# Minibinder substitutions against a bacterial HIT domain-containing protein

The target is a bacterial HIT domain-containing protein: MHNHASENYQCPICLAVEGVENGETMIKQTDIFFKDEQVMAFISSKFDKNGGHPLIVPIKHYENLYDLPTEIGARIFDLARQVALAVKETTHCDGITAMQNNEPAGDQHAFHYHFHIYPRYSGDELHSSILDTRVSSPEERVVLANSLRSYLEIRDK

The starting minibinder is: MAEEAKQFVGVAQFQTRKYRRERDDENAREEIRELRAVVRRMIREGDDPEDIAALREAIGELEEVLR

Co-folded model of the target and the binder:
Amino acid sequence: MHNHASENYQCPICLAVEGVENGETMIKQTDIFFKDEQVMAFISSKFDKNGGHPLIVPIKHYENLYDLPTEIGARIFDLARQVALAVKETTHCDGITAMQNNEPAGDQHAFHYHFHIYPRYSGDELHSSILDTRVSSPEERVVLANSLRSYLEIRDK
Amino acid sequence: MAEEAKQFVGVAQFQTRKYRRERDDENAREEIRELRAVVRRMIREGDDPEDIAALREAIGELEEVLR
């Protein structure tokens, strides 16, 4: 058994996919900068010392890597490539860390598969920074979301 | 902290390049409004004055091209 969510788990990511904003999710609709029938991308509600970062998730609820269908994983990876380029252009970061966590021991805290794209800056010590995050404001997140959305729309043309 | 400020400075600089290319006044004004909200949060939370100044300067450059 690889799945850890309780029977009554209210998935905050599924709520966001369904357009719900309530006390069970910190995700606002304005955080979302890409969405189609298979995948969604949004700005994480928690900021590390480098600020905000994108998350890419399947529309359907798959808890972790082990549950994720290969075709959805391929779509997530393809979007991740595009999002990483958007992040580099809009934040001027020095590099990108792409990361995906599974199970509590692997630092998974929301039980819906999510793929991180972290902007990196030389000497930033990301691994310690992500242990000491803060909850961001919707205003901070919408700025980043708008910029990434704009970049992806321009690139599509 | 300093890295977070760089992130928003980068956003302001991206929006300046976008505006020069697209000349979309409404988008630029909206982005300025949102970035100024970040400045207000930084001030309220006691962030480094030099980081606040850097973001204000980047926003100012966007405001200049908008005129």
């Amino acid at each position: 058994m690889h799945n850890h969510a309780s029977e009554n788990y209210q998935c905050p990511i599924c709520l966001a996919v369904e357009g719900v904003e309530n006390g069970e999710t910190m995700i606002k609709q304005t955080d979302i900068f890409f969405k189609d029938e298979q995948v969604m991308a949004f700005i994480s509600s928690k900021f590390d010392k480098n600020g905000g970062h994108p998350l890419i998730v399947p529309i359907k609820h798959y808890e972790n890597l082990y549950d994720l269908p290969t075709e959805i994983g391929a779509r997530i990876f393809d979007l991740a490539r595009q999002v990483a380029l958007a992040v580099k252009e809009t934040t001027h970061c020095d590099g990108i860390t792409a990361m995906q966590n599974n199970e509590p021991a692997g630092d998974q805290h929301a039980f819906h598969y999510h793929f991180h794209i972290y902007p990196r800056y030389s000497g930033d010590e990301l691994h310690s920074s992500i242990l000491d995050t803060r909850v961001s404001s919707p205003e901070e997140r919408v700025v980043l979301a708008n910029s990434l959305r704009s970049y992806l729309e321009i690139r599509d043309k | 902290m300093a890295e977070e400020a760089k992130q928003f400075v980068g956003v302001a600089q991206f929006q300046t390049r976008k505006y020069r290319r697209e000349r979309d006044d409404e988008n630029a004004r909206e982005e300025i409004r949102e970035l100024r909200a970040v400045v207000r949060r930084m001030i309220r939370e006691g962030d480094d004055p030099e980081d606040i100044a850097a973001l204000r300067e980047a926003i100012g450059e966007l405001e200049e091209v908008l005129r």

Nothing here was measured; all structures and effects on binding are computed predictions.

## Trial 1: V11H+R21M+R41D

Against the starting design, the V11H+R21M+R41D variant is predicted to bind far more weakly. It cannot be placed reliably, so only the old contacts guide us. Binder V11 lies against target V143 and shares a backbone hydrogen bond with T90, binder R21 grazes target I154, and binder R41 forms a salt bridge with target E140. Histidine may be too bulky for the valine's place, but no substitution is isolated.

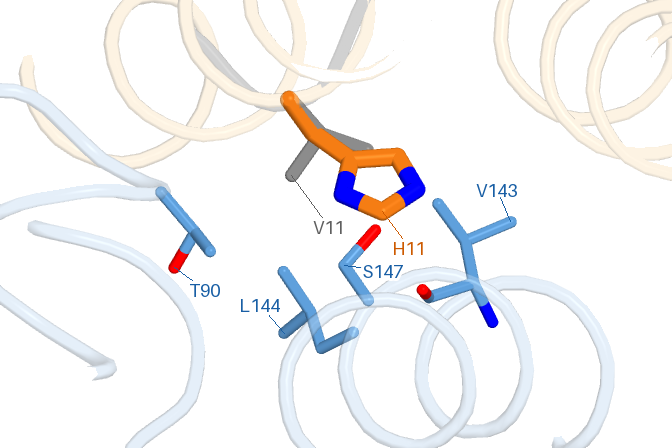
V11H laid onto the earlier pose near target T90 and V143, with the old side chain gray, the new one orange and target residues blue. Throughout, dashed lines are the polar contacts of just the one model drawn; the description keeps to bonds found in a majority of the models.

## Trial 2: E3N

Following E3N, the complex shows greatly improved predicted binding. In helix 1, binder E3 simply rests against target N50 and Y121; asparagine keeps both contacts and adds a hydrogen bond to N50. A short, neutral amide seems to suit these loops, even though binder Q15 loses its hydrogen bond to target S147. This variant becomes the current lead.

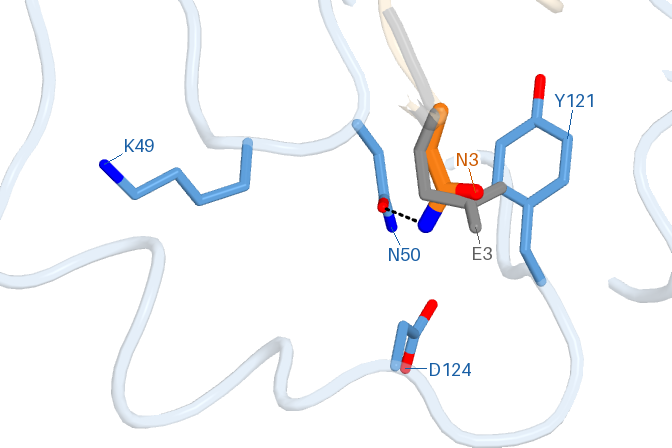
E3N beside target N50 and Y121.

## Trial 3: N3D+K6F+F14Q+A37R

The predicted effect of N3D+K6F+F14Q+A37R on binding, judged against the current lead, is a large reduction. No dependable complex emerges. In the lead, binder F14 covers target T90, S147, S150 and Y151, a surface glutamine would probably fill poorly. The binder's contacts with target N50, Y121 and E139 could also suffer from the other substitutions.

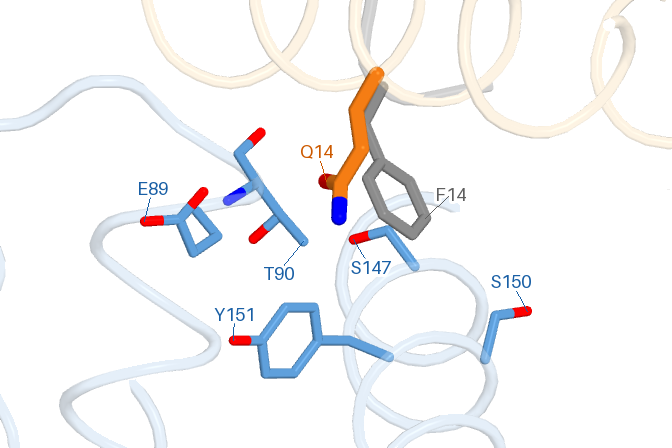
F14Q laid onto the earlier pose, near target T90, S147 and Y151.

## Trial 4: R41D

As I read the prediction, R41D is a non-event for binding, and the lead stands. This helix 2 position trades its salt bridge with target E140 for a hydrogen bond to S137, while sitting near the acidic E139 and E140. The bridge looks dispensable, which points suspicion in trial 1 toward V11H or R21M.

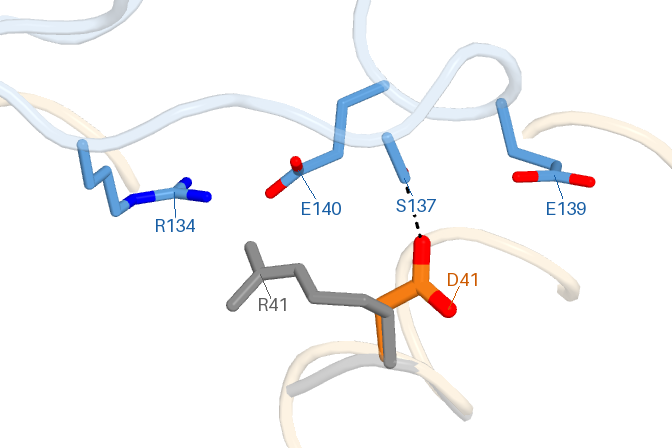
R41D among target R134, S137, E139 and E140.

## Trial 5: L35R

L35R on the binder sends predicted binding far below the current lead's. Binder L35, in helix 2, contacts target V143, whereas the variant has no trustworthy placement. A long, charged side chain probably cannot replace this hydrophobic contact, and may also disturb the binder's own helix packing.

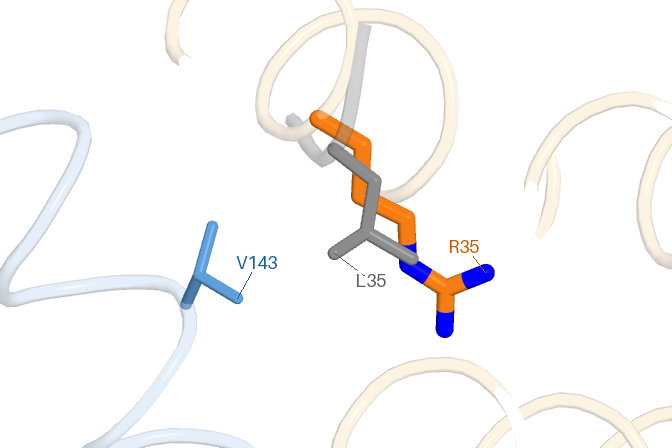
L35R beside target V143.

## Trial 6: K6G+R17E+K18R

The modelled grip of the K6G+R17E+K18R variant loosens sharply. Its position is uncertain, but in the lead, binder K6 and K18 touch target Y121 and S150 respectively, and binder R17 hydrogen-bonds to the backbone of target E89. Glutamate cannot donate that bond and may be repelled by E89, while glycine could destabilize helix 1.

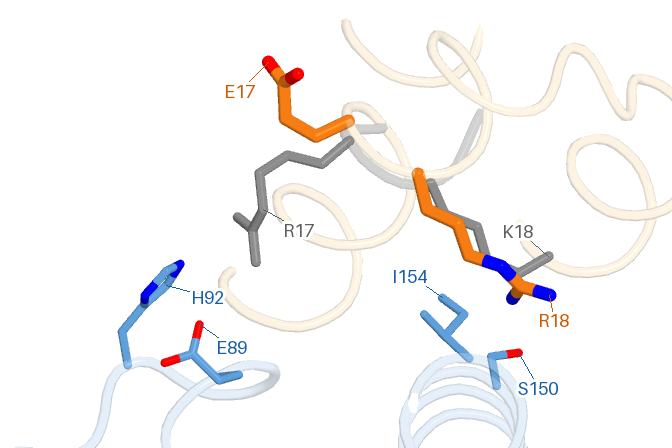
K18R and R17E laid onto the earlier pose, near target E89 and S150.

## Trial 7: N3V+K18Q+R21W

Compared with the current lead, N3V+K18Q+R21W is expected to bind much more weakly. The complex is too uncertain to show new contacts. Valine cannot reproduce the side-chain hydrogen bond to target N50, although glutamine near target S150 or a bulky tryptophan near I154 could also contribute.

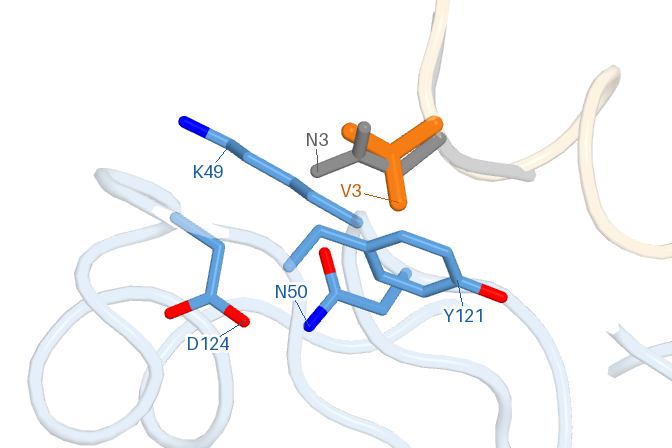
N3V beside target N50 and Y121.

## Trial 8: N3R+F14Y+R21H+E34R

After N3R+F14Y+R21H+E34R, predicted binding is impaired. Binder R3 still hydrogen-bonds to target N50, and binder Y14 gains a bond to the backbone of target Y151 while leaving S150. Binder H21 loses the slight contact with target I154, and binder R34 keeps target V142 but not V143. These mixed changes do not clearly explain the decline.

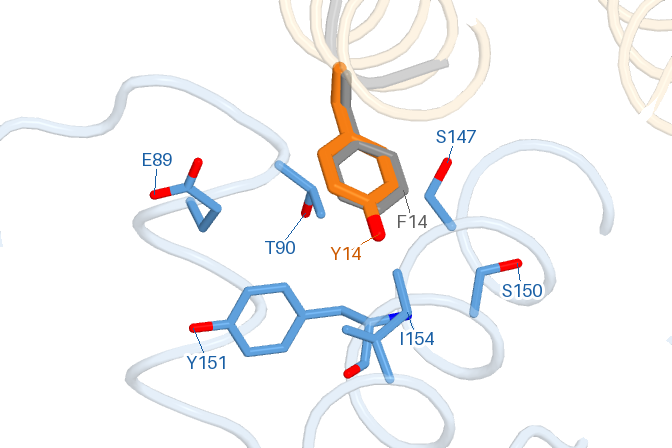
F14Y among target T90, S147, S150 and Y151.

## Trial 9: N3Q+Q7N+Q13N+R17N

The computed effect of N3Q+Q7N+Q13N+R17N is a steep reduction in binding. In the lead, these positions hydrogen-bond to target N50, the G52 backbone, H92 and the E89 backbone, respectively. Every replacement is polar but differs in length, so reach may matter, though there is no reliable structure to check.

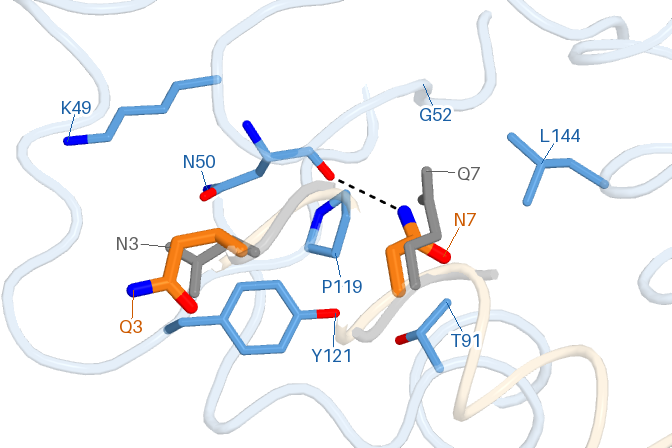
Q7N and N3Q near target N50, G52 and Y121.

## Trial 10: K18L+N27L+E31Q

I read K18L+N27L+E31Q as a predicted gain for binding. Binder position 18 shifts from target S150 to I154, a sensible hydrophobic partner for leucine. Binder position 27, previously without a steady contact, now brushes target S150. Binder Q31 loses the glutamate's hydrogen bond to target N146, which binder E34 takes up. Credit cannot be divided, and all three substitutions enter the current lead.

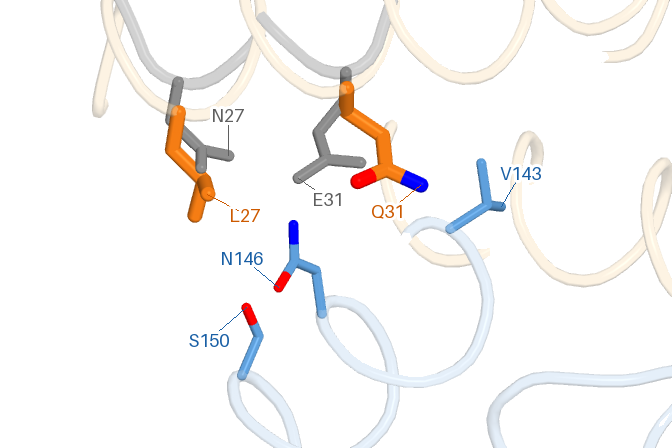
E31Q and N27L near target V143, N146 and S150.

## Trial 11: E4D+F8R+E34Q

With E4D+F8R+E34Q, predicted binding stays flat, and the lead is kept. Binder D4 retains the backbone hydrogen bond with target K49 but loses the salt bridge to R134. Binder R8 exchanges the ring's packing against target F47, V143 and L144 for a salt bridge with E140. Binder Q34 gives up target N146 and gains V143. These trades may roughly cancel.

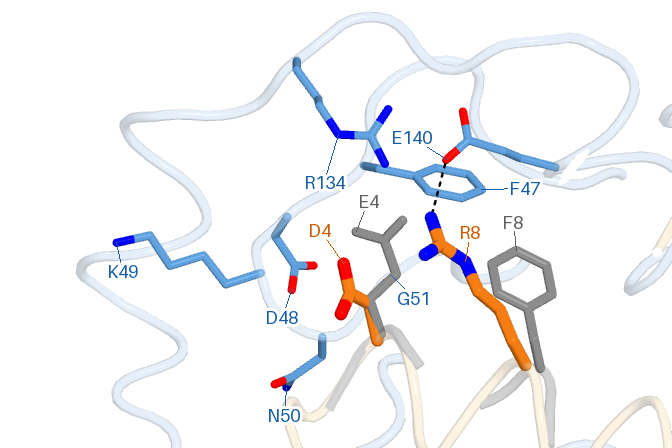
E4D and F8R near target F47, K49, R134 and E140.

## Trial 12: Q7L+G10Q+F14I

The predicted grip of Q7L+G10Q+F14I loosens greatly. Binder L7 still touches target T91 and L144 but loses the hydrogen bond to the G52 backbone. Binder I14 keeps target T90 but no longer reaches S147 or Y151, and binder V11 loses its backbone bond with target T90. Binder Q10 adds a hydrogen bond to target H92, which glycine only grazed, but apparently cannot compensate.

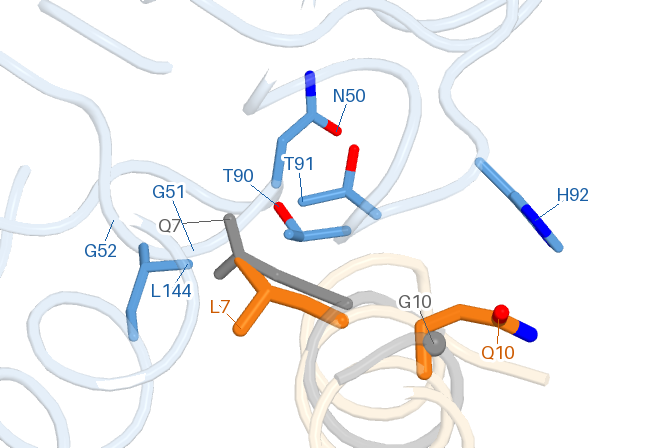
Q7L and G10Q near target G52, T91 and H92.

## Trial 13: F14R+E34Y+A37R+R41H

Set against the current lead, F14R+E34Y+A37R+R41H is predicted to bind far more weakly. No convincing arrangement is found. Putting a charge in place of the ring against target T90, S147 and Y151 is a plausible cause, but the helix 2 substitutions facing target E139, E140 and V142 confound that reading.

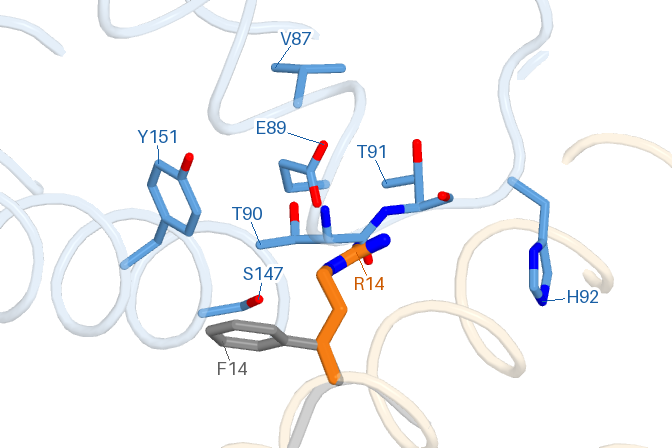
F14R laid onto the earlier pose, near target T90, S147 and Y151.

## Trial 14: E34D

Following E34D, modelled binding is essentially unchanged, so the lead stays. The shorter acid keeps target V142 but loses the hydrogen bond to N146, while binder Q15 regains its bond to target S147. The bond to N146 appears expendable.

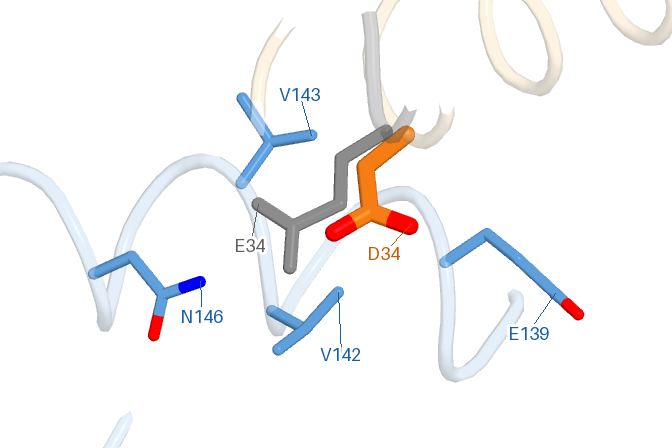
E34D near target V142 and N146.

## Trial 15: V11G+E22W+R41E

The expected effect of V11G+E22W+R41E is a large drop in binding. The variant's placement is unresolved. Glycine removes the valine's packing against target V143 and S147 and favors helices less, making it my main suspect. Still, tryptophan may crowd target I154, and glutamate puts a like charge near target E140.

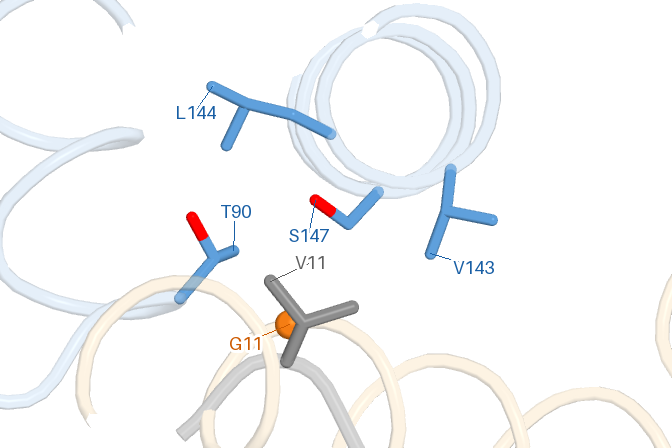
V11G near target T90, V143 and S147.

## Trial 16: K6R+Q7Y+Q31T+E34D

To my eye, K6R+Q7Y+Q31T+E34D is a gain in predicted binding. Binder R6 keeps target Y121 and adds a salt bridge to D94 and a hydrogen bond to the H92 backbone. Binder Y7 preserves glutamine's bond to the target G52 backbone, which leucine lost, and now also lies against that residue. Binder T31 only skims target V143, while binder D34 meets target E139, V142 and V143.

Since E34D alone was neutral, the richer loop contacts at binder positions 6 and 7 are the likeliest explanation, though neither is isolated. All four substitutions join the current lead.

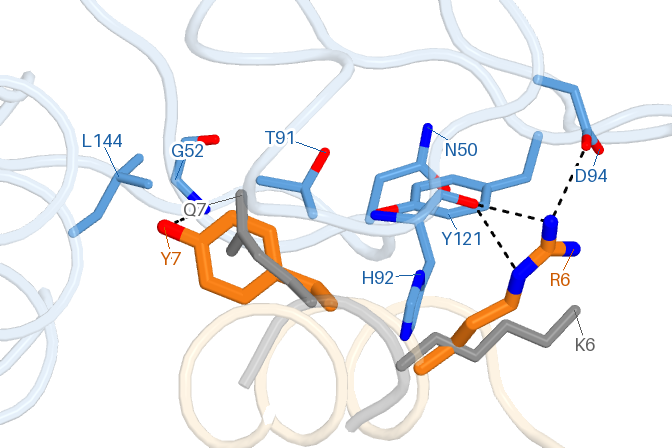
Q7Y and K6R near target G52, H92, D94 and Y121.

## Trial 17: A37H

A37H leaves predicted binding level with the current lead's. Histidine keeps the alanine's contact with target E139 and adds a hydrogen bond to S137, perhaps merely replacing one to water. It is not carried forward.

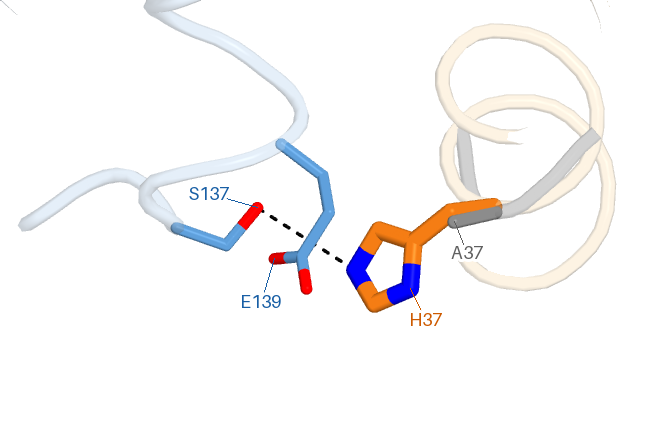
A37H beside target S137 and E139.

## What this target wants from a binder

The best design carries E3N+K6R+Q7Y+K18L+N27L+E31T+E34D and is predicted to bind far better than the start, with a confidently modelled interface.

Its sequence is: MANEARYFVGVAQFQTRLYRRERDDELARETIRDLRAVVRRMIREGDDPEDIAALREAIGELEEVLR

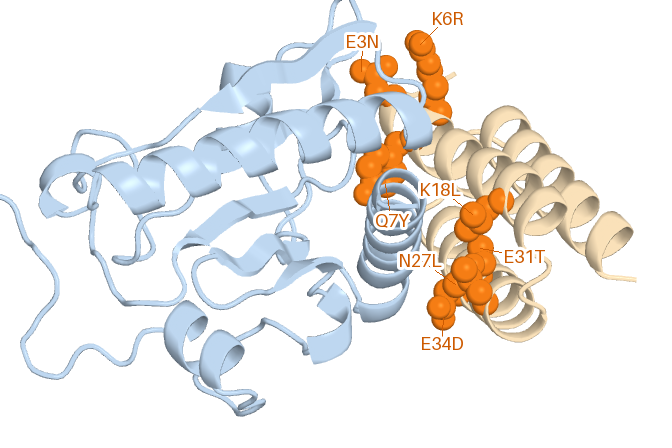
The whole final complex, with the target pale blue, the binder pale orange and side chains that differ from the start as orange spheres.

The predictions favor an interface carried mainly by helix 1. The clearest preference is for asparagine at binder position 3, hydrogen-bonded to target N50. Combined substitutions suggest that the binder also benefits from arginine at 6, reaching target D94, and a donor at 7 long enough to reach the target G52 backbone. They likewise support keeping a compact valine at 11, an aromatic ring at 14 and arginine at 17, with leucine suiting 18 and 27.

On helix 2, the predictions favor hydrophobic L35 against target V143, while binder positions 34, 37 and 41 each tolerate the single substitution tried. The plainest thing to avoid is arginine at binder position 35. Less certainly, the predictions also disfavor glycine at 6 or 11, histidine at 11, losing the ring at 14, and side chains that abandon the hydrogen bonds at 3, 7 and 17.